Q: How can a nanobody hold on to a site on this antitoxin where acidic side chains crowd around a lysine, a few greasy residues and some exposed backbone?

A: It has to repay the cost of stripping water from those charges while also fitting the surface between them. Structures and outcomes here are all in silico predictions, with no measurement behind them.

Q: The target sequence is: METYDIYFKEGTDFANKGFSLKDKAKAIRMAEDMLAERKGYVKDFVGGTISVMCKETKEEVWSKLIEEV

The starting nanobody is: QVQLVESGGGLVQAGGSLRLSCAASRRDDSITRFAWFRQAPGKEREFVAKIRWYAGITTYGDSVKGRFTISRDNAEYLVYLQMDSLKPEDTAVYYCAAATYSRRSLGPEAFRYWGQGTQVTVSS

Numbering runs sequentially along each chain, without an antibody scheme. Where does the binder sit?

A: It covers target strand residues E10 and D13, a helical stretch bearing Y41, K43, D44 and F45, and loop residues including V46. This design is the first template, the one that mutations are made on and compared with.

Q: What does K50R+Y101K do?

A: K50 in CDR2 only grazes target D13, and Y101 in CDR3 grazes target E68. The modelled interaction gets stronger, so this becomes the template. R50 forms a salt bridge with D13 and K101 with E68. Both plausibly help by turning a glancing contact into a charge pair.

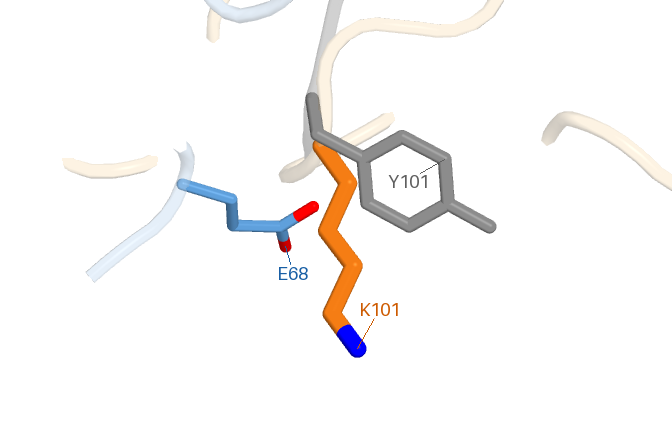
Y101K beside target E68, with the old side chain gray, the new one orange and target residues blue. Throughout, dashed lines are the polar contacts of just the one model drawn; a bond that most other predictions lack is treated as absent in the text.

Q: And R33K+R52W?

A: R33 in CDR1 and R52 in CDR2 both pair with target E10 and hydrogen-bond to the D44 backbone, and R52 also pairs with D13. Predicted binding is far weaker, with no reliable placement of the binder. Lost arginine bonds or tryptophan's bulk could be responsible.

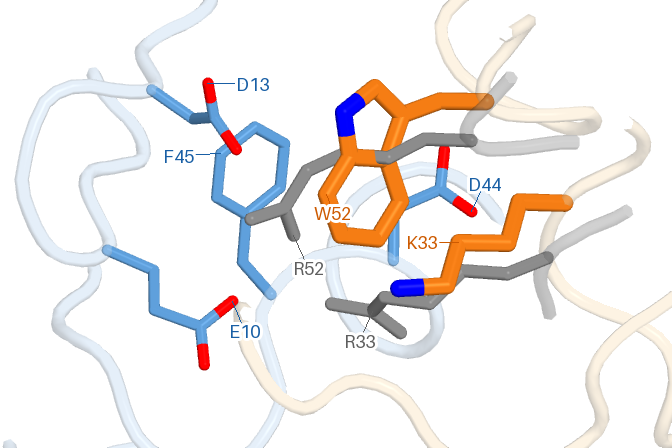
R33K+R52W with target E10, D13, D44 and F45.

Q: What happens with I57N+T59S in CDR2?

A: I57 rests against target D13 and F45, while T59 brushes D13. The modelled interaction weakens. N57 hydrogen-bonds to D13 and the F14 backbone, S59 has no lasting contact, and binder R33 loses its bonds to E10 and D44. The new polar contacts apparently fail to offset those losses and the missing hydrophobic packing.

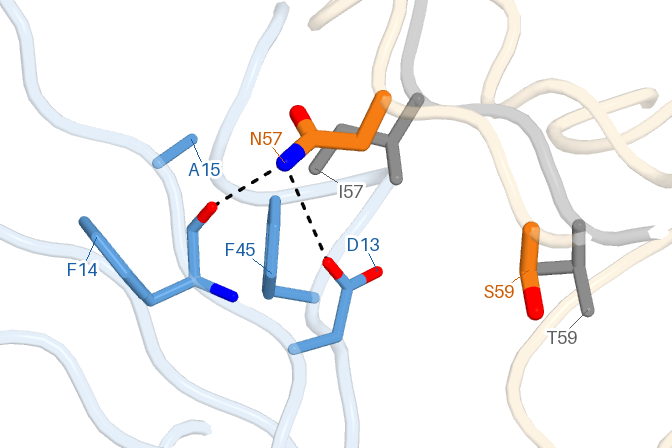
I57N+T59S with target D13, F14, A15 and F45.

Q: How does R104N+P108V in CDR3 fare?

A: R104 lies against target E10 without a salt bridge, and P108 makes no consistent contact. The pair strengthens the predicted interaction and is carried forward. N104 still lies against E10 and V108 stays clear of the target. Binder Y54 gains a hydrogen bond to target K43, while binder S102 loses one to E10. These contacts don't clearly explain the gain.

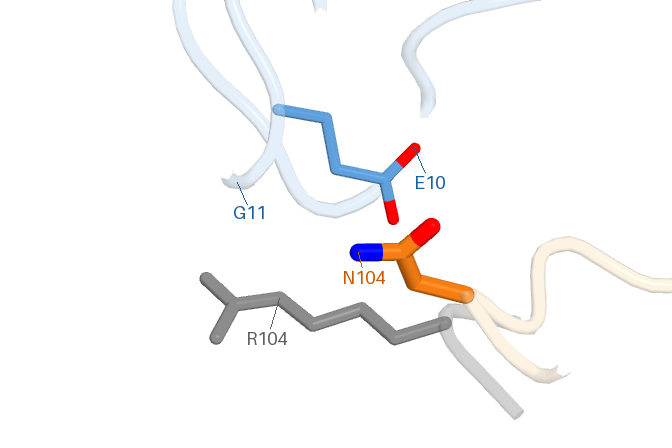
R104N near target E10 and G11.

Q: What about S30T+Y54R?

A: S30 in CDR1 skims target K43. Y54 in CDR2 covers G40, K43 and D44, hydrogen-bonding to K43 and, through its own backbone, to D44. The computed interaction becomes much weaker, and the binding arrangement is uncertain. Replacing an aromatic ring with a positive charge beside K43 is a likely cause.

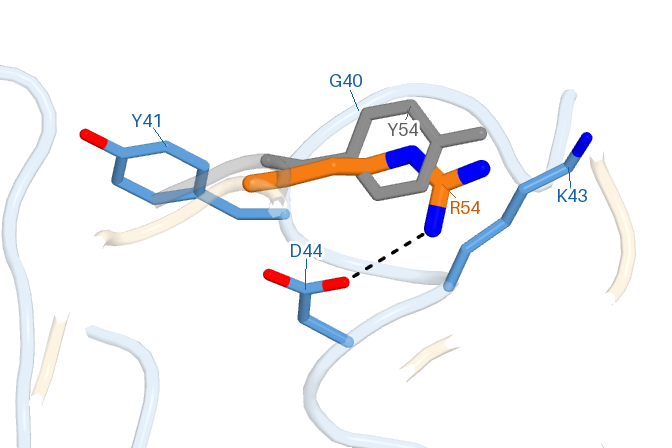
Y54R with target G40, Y41, K43 and D44.

Q: What comes of R52W+N104K?

A: R52 bridges target E10 and D13 and lies against D44 and F45, while N104 touches E10. Predicted binding weakens sharply, again without a dependable pose. Tryptophan is common to this design and R33K+R52W, suggesting that it fits poorly, though neither isolates it.

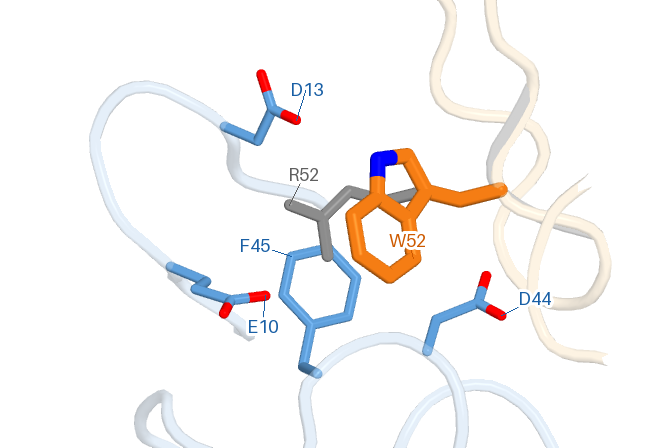
R52W, laid onto the earlier design's pose, with target E10, D13, D44 and F45.

Q: And Y54R+S102T?

A: Y54 spans target G40, K43 and D44, and S102 in CDR3 sits against V46. The modelled interaction is far weaker and no convincing complex emerges. Suspicion of R54 grows, although threonine's extra methyl could also crowd V46.

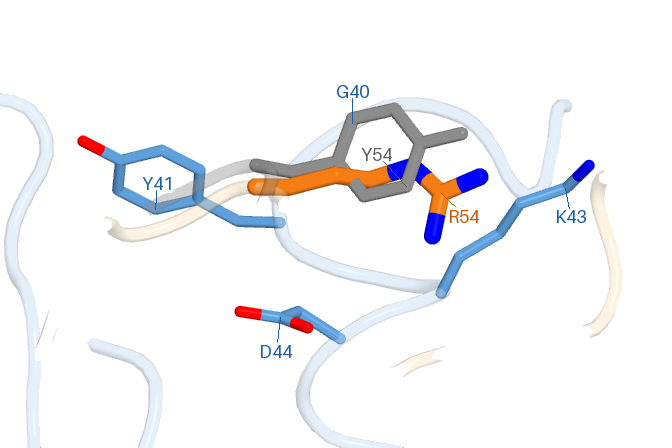
Y54R among target G40, Y41, K43 and D44.

Q: What does D29E+T32R do in CDR1?

A: D29 hydrogen-bonds to target K43 through its backbone, and T32 leans on the same lysine. The result is a weaker predicted interaction. Yet E29 keeps that bond and adds a salt bridge to K43, while R32 touches K43 and V46 and pairs with E68. Exposed salt bridges may not repay the cost of desolvating and ordering long side chains.

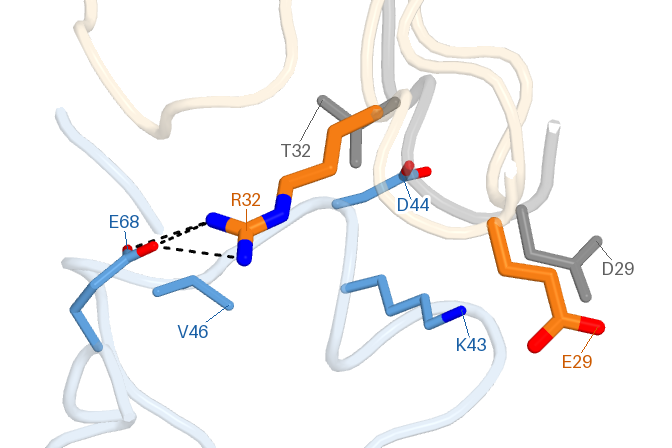
D29E+T32R with target K43, D44, V46 and E68.

Q: How about I57V+R103S?

A: In this template I57 contacts target D13 and A15, and R103 in CDR3 has no stable partner. The modelled interaction grows stronger, making this the new template. V57 keeps the D13 contact, S103 remains unengaged, and binder S102 gains a hydrogen bond to target E68. A smaller hydrophobe may fit more easily, or CDR3 may settle differently.

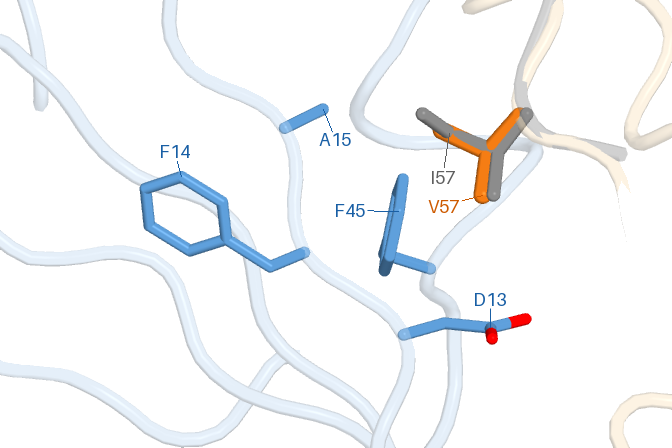
I57V with target D13, F14, A15 and F45.

Q: What follows from W53G+S102H?

A: W53 in CDR2 hardly reaches target D44, while S102 touches V46 and bonds to E68. Computed binding is much weaker. G53 stays marginal, and H102 presses on V46 and E68 without the hydrogen bond. Binder T32 and Y54 also lose their packing and hydrogen bond, respectively, with target K43. Histidine may be too large, or the tryptophan may have braced CDR2.

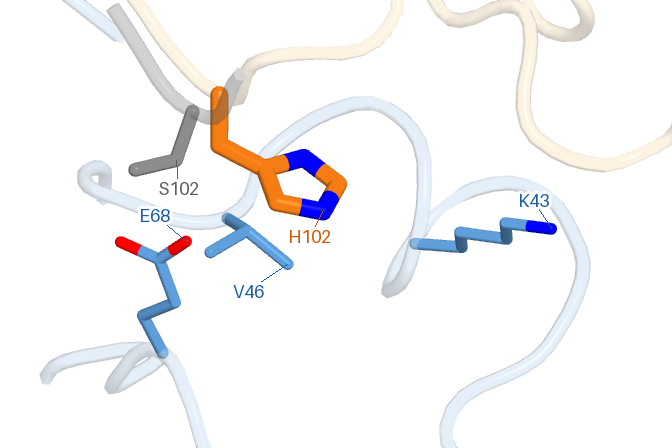
S102H with target K43, V46 and E68.

Q: And S30G+A55V?

A: S30 grazes target K43, and A55 in CDR2 meets Y41 while its backbone bonds to D44. The modelled interaction weakens greatly. G30 still grazes K43, and V55 keeps alanine's contacts while adding packing against A15, D44 and F45. That may signal crowding in a tight space, though glycine could also loosen CDR1.

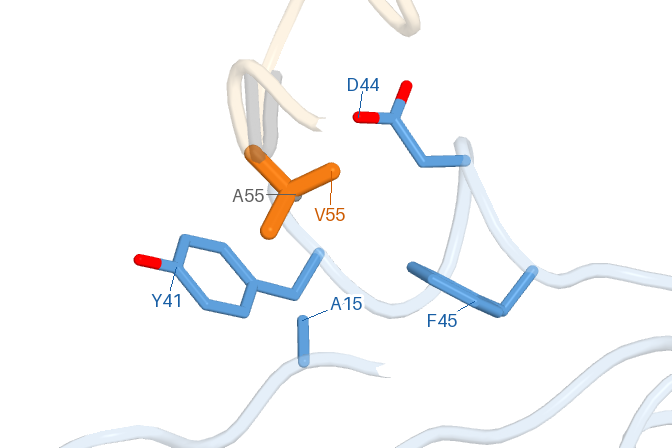
A55V with target A15, Y41, D44 and F45.

Q: What does T32Y+N104D bring?

A: T32 rests on target K43 and N104 on E10. Predicted binding comes out far weaker. Y32 still meets K43, but D104 puts a negative charge next to E10, so repulsion is a likely contributor. The hydrogen bonds from binder Y54 to K43 and S102 to E68 also disappear.

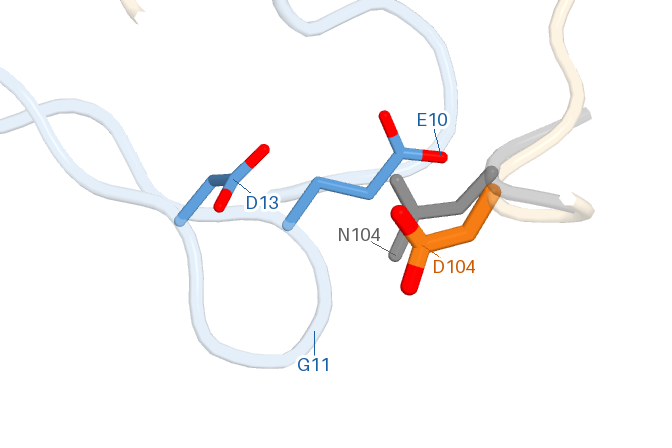
N104D near target E10, G11 and D13.

Q: What about R50H+S102N?

A: R50 pairs with target D13, and S102 contacts V46 and E68. The computed interaction gets much weaker. H50 no longer holds D13, N102 keeps only V46, and binder R33 loses its bonds to E10 and D44. Shorter and mostly neutral, histidine is probably a poor substitute for arginine here.

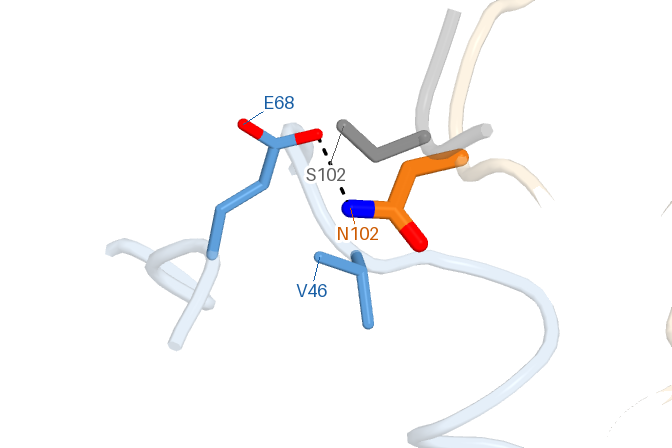
S102N with target V46 and E68.

Q: How does R52L+S105T turn out?

A: R52 forms salt bridges with target E10 and D13, bonds to the D44 backbone and lies against F45. S105 in CDR3 has no regular contact. The modelled interaction gets stronger, and this design takes over as template. L52 packs against D13, D44 and F45, T105 stays away from the target, and binder N104 gains a hydrogen bond to D13. The gain comes despite losing R52's polar bonds, the R33 bridge to E10 and S102's contacts. Leucine may fill the space beside F45 without the cost of burying a charge.

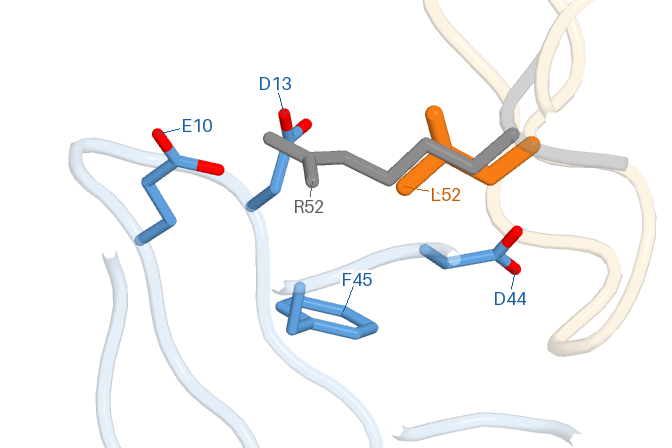
R52L with target E10, D13, D44 and F45.

Q: And L52G+Y54W?

A: L52 nestles against target D13, D44 and F45, while Y54 covers G40, K43 and D44. Predicted binding becomes far weaker. G52 only skims D44, and W54 keeps the packing but lacks the hydrogen bond to K43. Binder R33 picks up salt bridges to E10 and D13, but these apparently cannot make up for the changes, including the gap leucine leaves.

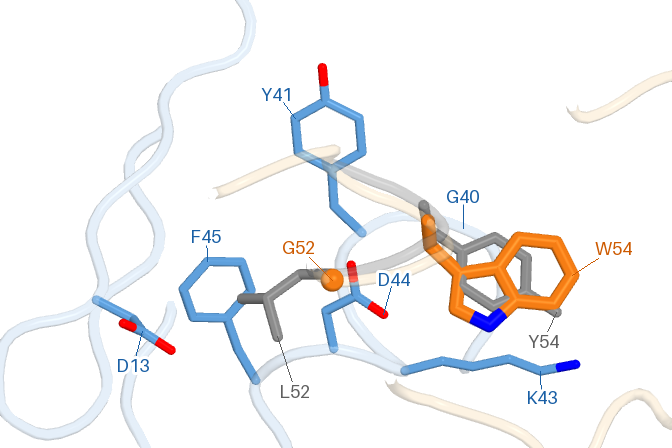
L52G+Y54W with target D13, G40, Y41, K43, D44 and F45.

Q: What happens with Y54R+V57T?

A: Y54 lies on target G40, K43 and D44, and V57 now lightly touches D13, F14, A15 and F45. The modelled interaction weakens by a wide margin. R54 gains a salt bridge to D44 but sits close to the positive K43, and T57 bonds to the F14 backbone. Repulsion from K43 would fit all the R54 designs, though each carries a second mutation.

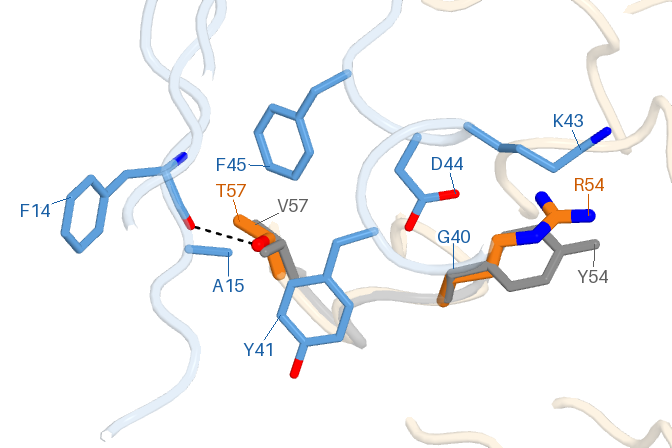
Y54R+V57T with target F14, A15, G40, Y41, K43, D44 and F45.

Q: And L52T+V57S?

A: L52 contacts target D13, D44 and F45, with V57 at the edge of that patch. Computed binding is far weaker, leaving no trustworthy pose. Both replacements are smaller and more polar, so they probably strip hydrophobic cover from F45.

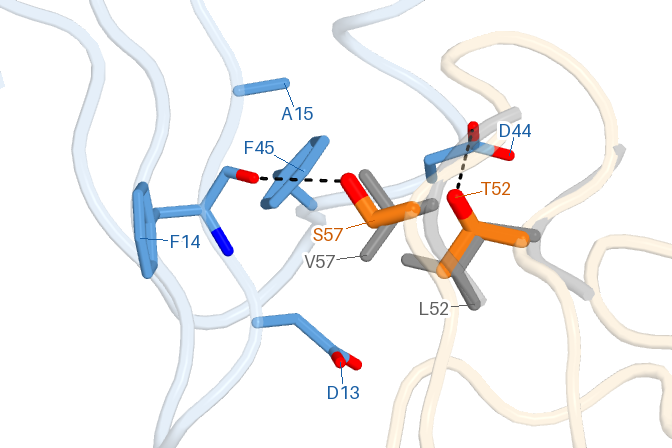
L52T+V57S with target D13, F14, A15, D44 and F45.

Q: Which design is best overall?

A: The one carrying K50R+R52L+I57V+Y101K+R103S+R104N+S105T+P108V. Its modelled interaction is far stronger than the starting design's, and its interface is predicted with confidence. Its sequence is: QVQLVESGGGLVQAGGSLRLSCAASRRDDSITRFAWFRQAPGKEREFVARILWYAGVTTYGDSVKGRFTISRDNAEYLVYLQMDSLKPEDTAVYYCAAATKSSNTLGVEAFRYWGQGTQVTVSS

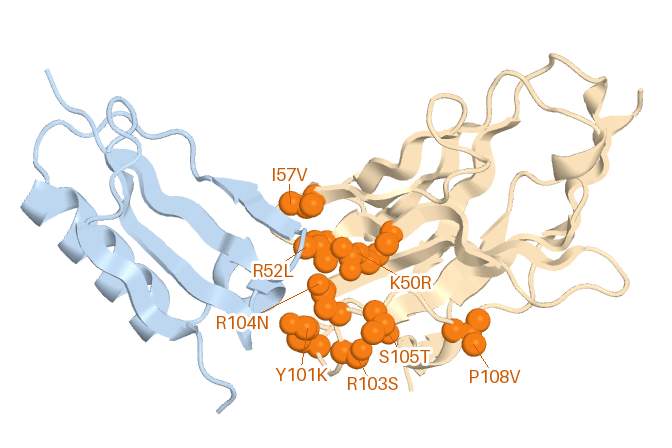
The final complex, with the target pale blue, the binder pale orange and side chains that differ from the start as orange spheres.

Q: So what does this target want from a binder?

A: The predictions favor a snug CDR2 core flanked by selected charge pairs, bearing in mind that every mutation comes with a partner. Binder position 52 does best with leucine against target F45. Y54 covers G40, K43 and D44, a small A55 meets Y41, and both bond to D44 through their backbones. Position 57 suits a modest hydrophobe such as valine.

On the acidic side, binder R50 pairs with target D13, and neutral N104 touches E10 and bonds to D13. K101, which first pairs with E68, ends up bridging to E10 and bonding to the V46 backbone. In CDR1, D29 and T32 hold target K43, and R33 bonds to the D44 backbone.

The predictions disfavor designs with arginine at binder position 54, a charge at 104, polar residues at 57, or larger side chains at 32, 55 and 102. At 52, tryptophan appears too big, and glycine and threonine too small. Extra salt bridges or contacts alone do not ensure stronger predicted binding.